# Shaping an antibody interface against a DUF3010 protein

The site on this bacterial DUF3010 domain-containing protein posed a problem of mixed chemistry. Acidic side chains, which are costly to strip of water, shared a surface with loop backbone and a hydrophobic C-terminal tail. The binder, an antibody Fv, had to accommodate all of them at once.

Target sequence: MPKVCGIELKGSEAILAIIDADGNGQQYINIEPRKIKIGDDESTNAVLSFYESFKSYVTNNHIEVVVVKKRKKNGSMSGGGVSFKLEALIQLNGTAEVVFVSGQGIAASHKKDNFELPEGINKYQEAAFMSACLYLRKNKGALYL

Starting binder: VH: QVQLVQSGAEVKKPGASVKVSCKASGYTFTDYRMHWVRQAPGQGLEYMGWINPGSGRTNYAQKFQGRVTMTRDTSISTVYMEVRRLRSDDTAVYYCATALGTERVWGQGTLVTVSS VL: DIVMTQSPSSLSASVGDRVTITCRASQNIKNDLHWYQHEPGKAPKLLIYAASNLAGGVTSRFSGSGSGTDFTLTISTLQPEDFATYYCLQVYNSISTFGGGTKVDIK

Here is the predicted structure of the unmutated complex.
Amino acid sequence: MPKVCGIELKGSEAILAIIDADGNGQQYINIEPRKIKIGDDESTNAVLSFYESFKSYVTNNHIEVVVVKKRKKNGSMSGGGVSFKLEALIQLNGTAEVVFVSGQGIAASHKKDNFELPEGINKYQEAAFMSACLYLRKNKGALYL
Amino acid sequence: QVQLVQSGAEVKKPGASVKVSCKASGYTFTDYRMHWVRQAPGQGLEYMGWINPGSGRTNYAQKFQGRVTMTRDTSISTVYMEVRRLRSDDTAVYYCATALGTERVWGQGTLVTVSS
Amino acid sequence: DIVMTQSPSSLSASVGDRVTITCRASQNIKNDLHWYQHEPGKAPKLLIYAASNLAGGVTSRFSGSGSGTDFTLTISTLQPEDFATYYCLQVYNSISTFGGGTKVDIK
Repeated sequence: MPKVCGIELKGSEAILAIIDADGNGQQYINIEPRKIKIGDDESTNAVLSFYESFKSYVTNNHIEVVVVKKRKKNGSMSGGGVSFKLEALIQLNGTAEVVFVSGQGIAASHKKDNFELPEGINKYQEAAFMSACLYLRKNKGALYL
Repeated sequence: QVQLVQSGAEVKKPGASVKVSCKASGYTFTDYRMHWVRQAPGQGLEYMGWINPGSGRTNYAQKFQGRVTMTRDTSISTVYMEVRRLRSDDTAVYYCATALGTERVWGQGTLVTVSS
Repeated sequence: DIVMTQSPSSLSASVGDRVTITCRASQNIKNDLHWYQHEPGKAPKLLIYAASNLAGGVTSRFSGSGSGTDFTLTISTLQPEDFATYYCLQVYNSISTFGGGTKVDIK
């Protein structure tokens, strides 16, 4: 059963929430870091540092699937340019499958059956956590025979 | 209403290849892994691997690494499973299957006979 | 790949008997184990998911227990429709593995 990392990209940071799923349910994994930040995104060393940090995070925590909350690419409510750089670096991680979920999908699924925030999670992780929850609600029964 | 329909039986010689198709209907094809399982005569079920039809990502059991290739065509909701360098012990009924929540749907099976 | 050792490989039983089938995993798989029933000429049927949960439409004569490495399928009162081959399937790893199967024959 999969270990899933939900991600919200916001400004210069990737906000993270890990859920470990099994046949009886799912459990939020309360560990650090809860964010990975990029320094100067015009510095090659800072870009490489973010990439290596995320790649290590995925490997060390045995993450099978990374679930990124979609953002608009255009318009007044679009994601910032730095955050799309982070998205690309996350897609290059090499070991975990990267999938995307919409804010509309999260909201619709939450309205039908609320995603309860677990003990130990920080409020700013809510979107990341709910992204992972949506993925698991839609896909957990679709992965294994 | 959910259905998996496989291609027909095949007879092959050792060293040849076989490609079995599995056409899905009645559900969102790209949302669910497609699994392949075989059963040789008088033997148990043997898990071969899966394909994610949405991404094309595959994973194969170690026994089949390097001999099996799974592909899909999303325009016709069809997966393909190819076994190369066939041996007589590849004679089996090959099944595609998917899990829809707690529901399981299996294809009708495709007999592949490998004989000289 | 995780090896599943299923026993017995076959058994003979009468209608009304209590039947017990076991699977042992080569490593800890938590409760990520399913039980399937397979009759010749039919598709395999899911009986028990996640070690102990009865699948929809499955008679309560079937039950599953165990966690970690040792798992048991029990048929409390064997019926004529229960003569089939039974398989455990680990769903812990990305690549699943069947046990060798247990054929339940009429005595």

Numbering is sequential along each chain rather than by an antibody scheme. Every structure here was predicted, and every outcome was computed by comparing those interfaces, with nothing measured.

In the starting model, target Y144 and L145 lay between the two variable domains. The light chain met target M1 and the stretch from D20 to N24, while heavy-chain CDR-H2 faced target T95 to E97. Each design was built on, and compared with, the best one so far, called the incumbent.

## Design 1: heavy-chain R33->K and light-chain D32->I

This pair was predicted to weaken affinity. Heavy-chain R33, in CDR-H1, had formed a salt bridge with target E64 and hydrogen bonds to the backbone of A142 and L143. Light-chain D32, in CDR-L1, had bonded to the backbone of target G23. The variant could not be placed reliably, but lysine has fewer hydrogen-bond donors than arginine and isoleucine's side chain has no polar group, so lost polar contacts were a plausible cause.

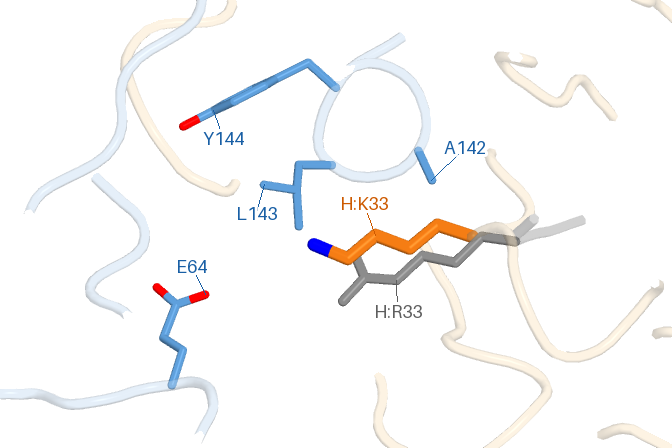
Heavy-chain R33->K, with the old side chain in gray, the new one in orange, and target E64, A142, L143 and Y144 in blue. Dashes in these pictures mark polar contacts in a single prediction; the discussion ignores those that don't recur across predictions.

## Design 2: heavy-chain A99->L

With A99->L installed, the antibody was expected to be an inferior binder. This CDR-H3 alanine had only grazed target G141, A142, Y144 and L145. No dependable pose emerged for leucine, whose branched side chain may have crowded the tail. Light contact need not mean spare room.

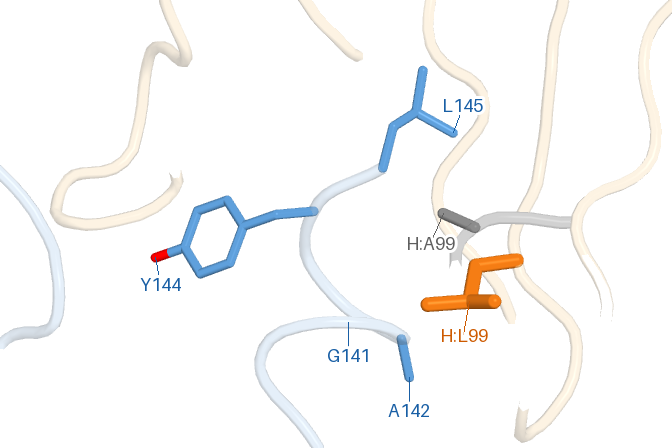
Heavy-chain A99->L beside target G141, A142, Y144 and L145.

## Design 3: light-chain N31->D, Y92->F and S96->R

Checked in silico, these substitutions looked like a downgrade. Light-chain N31 had brushed target D22 and N24. In CDR-L3, Y92 had shared a backbone hydrogen bond with target M1, and S96 had lain near target Y144. The new contacts were uncertain. Aspartate might have repelled D22, or arginine might have crowded Y144.

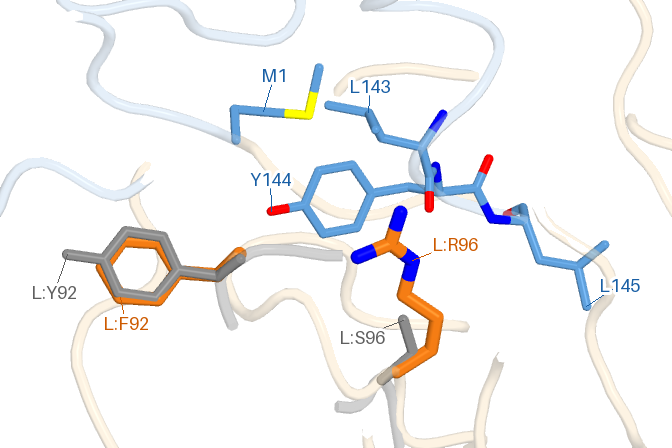
Light-chain Y92->F and S96->R, laid onto the earlier design's pose, with target M1, L143, Y144 and L145.

## Design 4: heavy-chain Y32->F and A99->E

Modeling suggested that, with this pair, the binder lost affinity. Heavy-chain Y32 had rested against target A142, and phenylalanine removed its hydroxyl. Glutamate put bulk and charge beside the largely nonpolar tail. Crowding at position 99 would also fit design 2, although no trustworthy pose supported that reading. The starting design remained the incumbent.

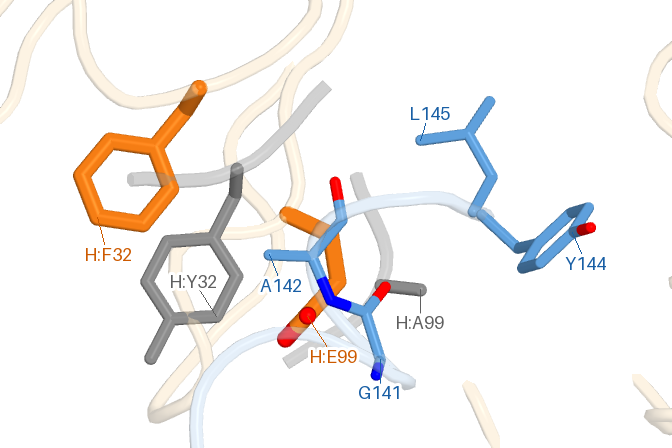
Heavy-chain A99->E and Y32->F near target G141, A142, Y144 and L145.

## Design 5: heavy-chain N52->S with light-chain N31->S and N93->R

This combination was predicted to improve affinity greatly. Light-chain N93, in CDR-L3, had scarcely reached target Y144, whereas arginine formed a salt bridge with target D20 and a hydrogen bond to the M1 backbone. Heavy-chain S52 gave up asparagine's hydrogen bond to target E97 in this model, and light-chain S31 stayed peripheral. Nearby, light-chain K30 gained packing against target D22, though light-chain D32 also came close to that like charge.

A long cation reaching an acidic patch was an attractive explanation, but no substitution was tested alone. All three were carried forward.

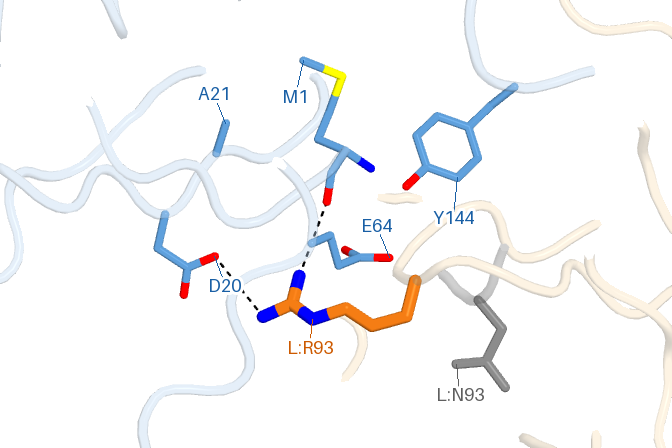
Light-chain N93->R among target M1, D20, A21, E64 and Y144.

## Design 6: heavy-chain R57->F

With R57->F installed, the antibody was predicted to be a far superior binder. The CDR-H2 arginine had hydrogen-bonded to the backbone of target T95 and lain against E97 without forming a salt bridge. Phenylalanine lost the hydrogen bond but covered both A96 and E97. Despite the nearby acid, this patch apparently suited a flat ring, which is less flexible than arginine and cheaper to desolvate. This design became the incumbent.

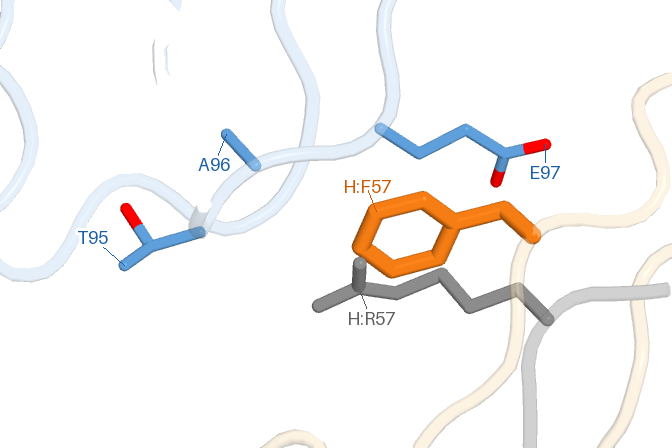
Heavy-chain R57->F against target T95, A96 and E97.

## Design 7: light-chain K30->R

In silico, K30->R looked like an even trade. Arginine kept the CDR-L1 salt bridge to target D20, bonded to the A21 backbone and leaned on D22. Light-chain R93 also gained polar contacts. These additions did not explain the unchanged outcome, and lysine stayed.

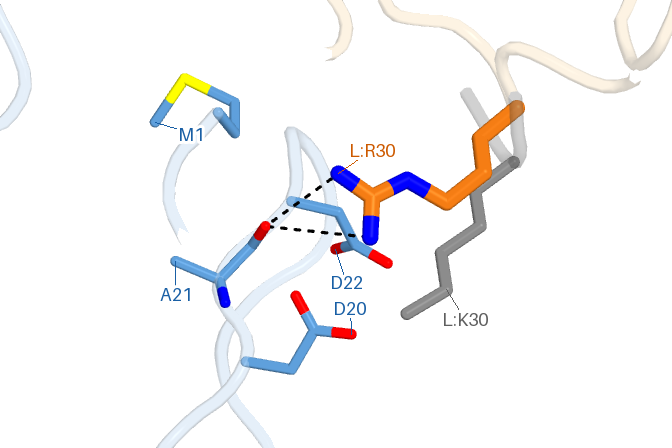
Light-chain K30->R with target M1, D20, A21 and D22.

## Design 8: heavy-chain G101->Y

Modeling suggested that the binder retained its affinity upon G101->Y. The CDR-H3 glycine had shared a backbone hydrogen bond with target G141. Tyrosine instead bonded to the backbone of target K138 and lay across G141 and A142, while heavy-chain R33 and H35 lost hydrogen bonds to the tail. Gains and losses apparently cancelled, and the incumbent stood.

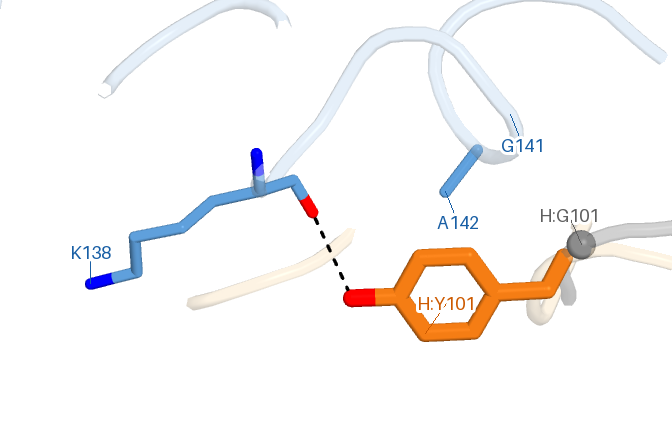
Heavy-chain G101->Y beside target K138, G141 and A142.

## Design 9: heavy-chain F57->R and light-chain D32->Y

These substitutions were predicted to weaken affinity severely. The first reversed design 6, removing the ring from target A96 and E97. The second put a bulky ring where a compact aspartate had bonded to the backbone of target M1 and G23. Any relief of repulsion with target D22 was evidently insufficient, but the pose was unresolved and tyrosine's own effect remained unknown.

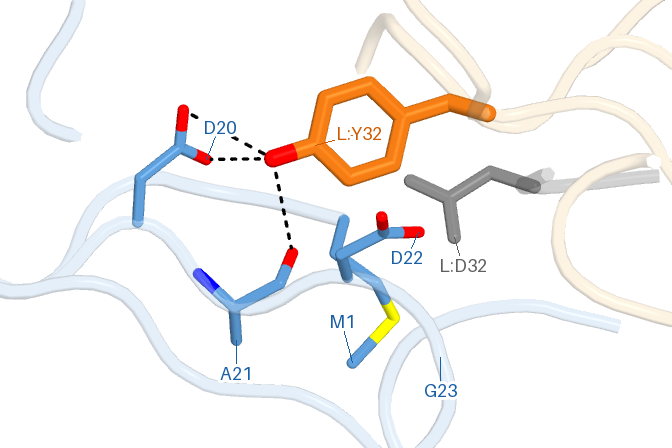
Light-chain D32->Y near target M1 and D20 through G23.

## Design 10: heavy-chain G101->A

With G101->A installed, the antibody was expected to be an equivalent binder. Alanine only skimmed target G141 and A142, and glycine's backbone hydrogen bond disappeared. As in design 8, heavy-chain R33 and H35 lost bonds to the tail while heavy-chain A99 settled against target A142, perhaps compensating. Glycine was kept, although its hydrogen bond seemed dispensable.

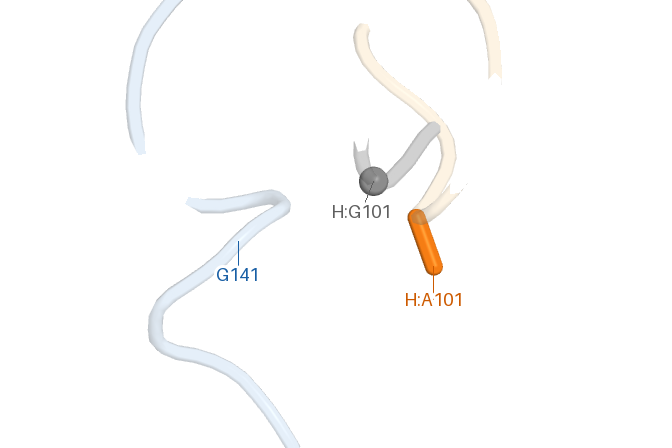
Heavy-chain G101->A next to target G141.

## Design 11: heavy-chain G101->E with light-chain Y92->F and R93->I

Examined computationally, this set looked like a step down. Heavy-chain E101 formed a salt bridge with target K140, and light-chain F92 preserved the backbone bond to target M1. Light-chain I93, however, lost arginine's salt bridge to target D20 and made little contact in return. Heavy-chain R33 and H35 again lost hydrogen bonds, but designs 8 and 10 had tolerated that, leaving R93->I as the likeliest, though unproven, cause.

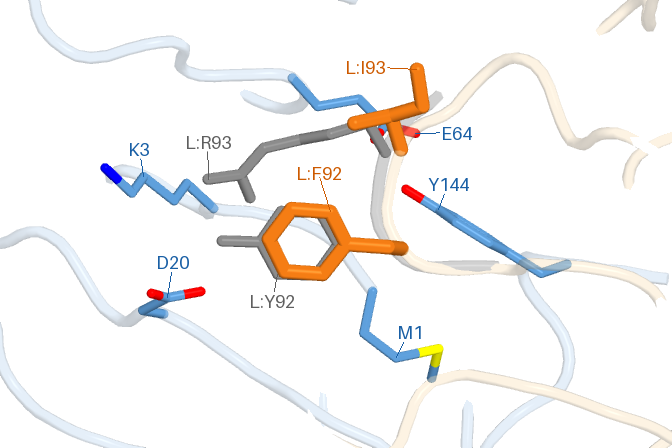
Light-chain R93->I and Y92->F with target M1, K3, D20, E64 and Y144.

## Design 12: heavy-chain D31->T and F57->W with light-chain S94->K

Modeling suggested that the binder kept about the same affinity. Heavy-chain W57 extended the ring's coverage to target G94 through E97, while heavy-chain T31, like the aspartate, hardly met target N139 and A142. Light-chain K94 maintained serine's contacts with target E64 and added a bond to the T95 backbone. The result fitted an aromatic preference at position 57, but the wider footprint brought no net gain and was not adopted.

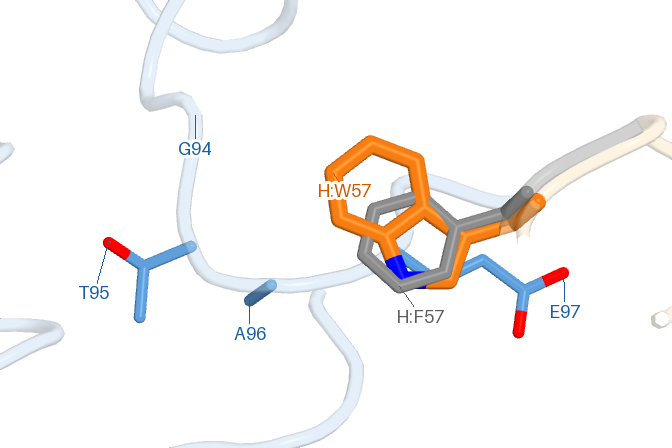
Heavy-chain F57->W over target G94, T95, A96 and E97.

## Design 13: heavy-chain S55->T and F57->R

This CDR-H2 pair was predicted to weaken affinity sharply. Heavy-chain S55 had hydrogen-bonded to target E97, which threonine now scarcely reached, and R57 touched E97 without covering A96. The incumbent's bond from heavy-chain S52 to E97 also vanished, as did the salt bridge from light-chain R93 to target D20. Given design 6, removal of the ring probably contributed heavily.

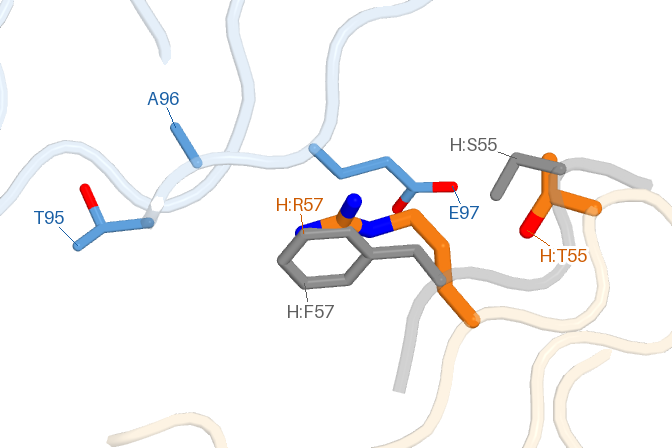
Heavy-chain F57->R and S55->T facing target T95, A96 and E97.

## Design 14: heavy-chain S55->T and E103->K

With these substitutions installed, the antibody was predicted to be a superior binder. Alongside F57, heavy-chain T55 kept serine's hydrogen bond to target E97 and added packing, as its extra methyl group would allow. Heavy-chain position 103, in CDR-H3, made no persistent target contact before or after, although its charge reversal might have favored an acidic site from a distance. The effects could not be separated, and both substitutions entered the incumbent.

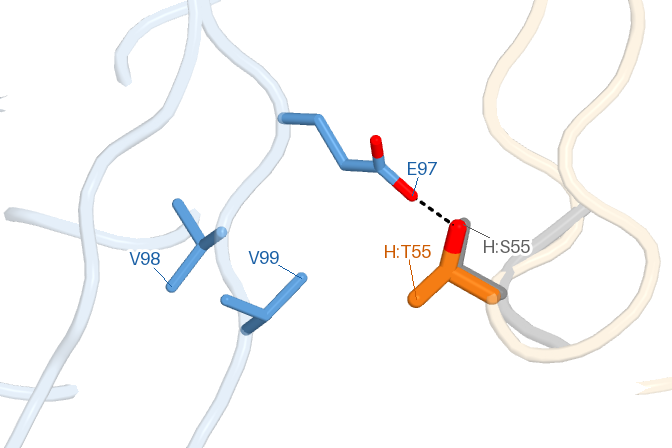
Heavy-chain S55->T beside target E97, V98 and V99.

## Design 15: heavy-chain R33->F and T55->S with light-chain R93->L

Checked in silico, this combination looked like a major downgrade. Heavy-chain R33 had held the backbone of target A142 and L143, heavy-chain T55 had engaged target E97, and light-chain R93 had paired with target D20. No reliable pose was found. Phenylalanine and leucine cannot supply arginine's charge or side-chain hydrogen bonds, which plausibly contributed to the loss.

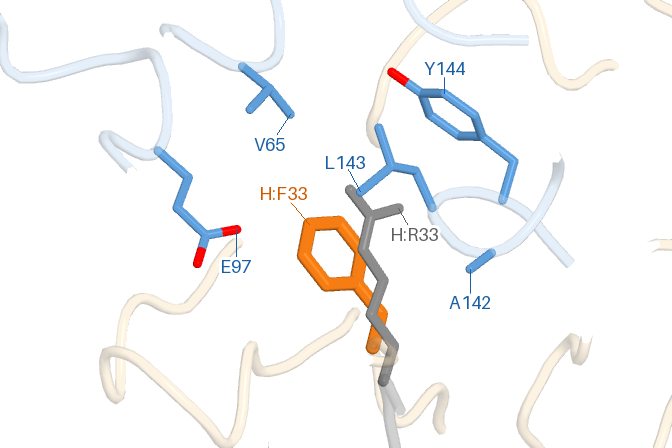
Heavy-chain R33->F with target V65, E97, A142, L143 and Y144.

## The resulting binder

Design 14 was the best overall, with a confidently modeled interface and predicted binding far better than the start's. It carried heavy-chain N52->S, S55->T, R57->F and E103->K, together with light-chain N31->S and N93->R.

Final binder: VH: QVQLVQSGAEVKKPGASVKVSCKASGYTFTDYRMHWVRQAPGQGLEYMGWISPGTGFTNYAQKFQGRVTMTRDTSISTVYMEVRRLRSDDTAVYYCATALGTKRVWGQGTLVTVSS VL: DIVMTQSPSSLSASVGDRVTITCRASQNIKSDLHWYQHEPGKAPKLLIYAASNLAGGVTSRFSGSGSGTDFTLTISTLQPEDFATYYCLQVYRSISTFGGGTKVDIK

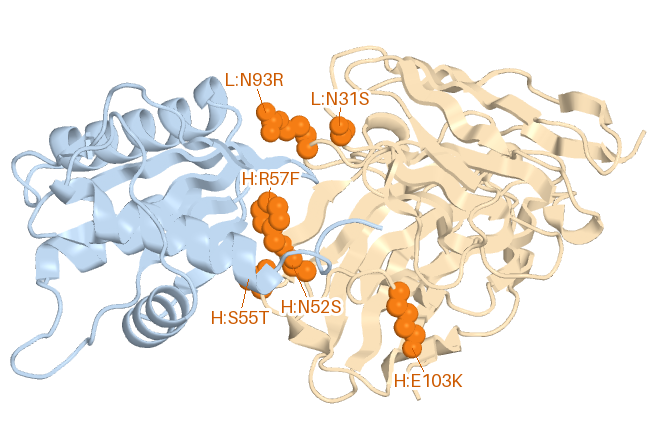
The whole final complex, with the target in pale blue, the binder in pale orange and side chains that differ from the start as orange spheres.

## What this target asked of a binder

The predictions most clearly favored an aromatic ring at heavy-chain 57, lying over target T95 to E97. Beside it, the favored design offered small hydroxyl side chains at heavy-chain 52 and 55 to target E97. It met target D20 with cations at light-chain 30, where lysine and arginine served alike, and at light-chain 93, where the evidence for arginine came only from combined substitutions.

The grip on the target's termini persisted from the start. Heavy-chain R33 bonded to the tail's backbone, and target L145 sat among heavy-chain H35, A97, R104 and W106 and light-chain Y36 and L89. Light-chain D32 and V91 engaged target M1.

The predictions disfavored enlarging heavy-chain A99 or restoring arginine at heavy-chain 57. Less conclusively, they disfavored replacing heavy-chain R33 or light-chain D32, or making light-chain 93 hydrophobic. Extra contacts from arginine at light-chain 30 or tyrosine at heavy-chain 101 brought no predicted benefit.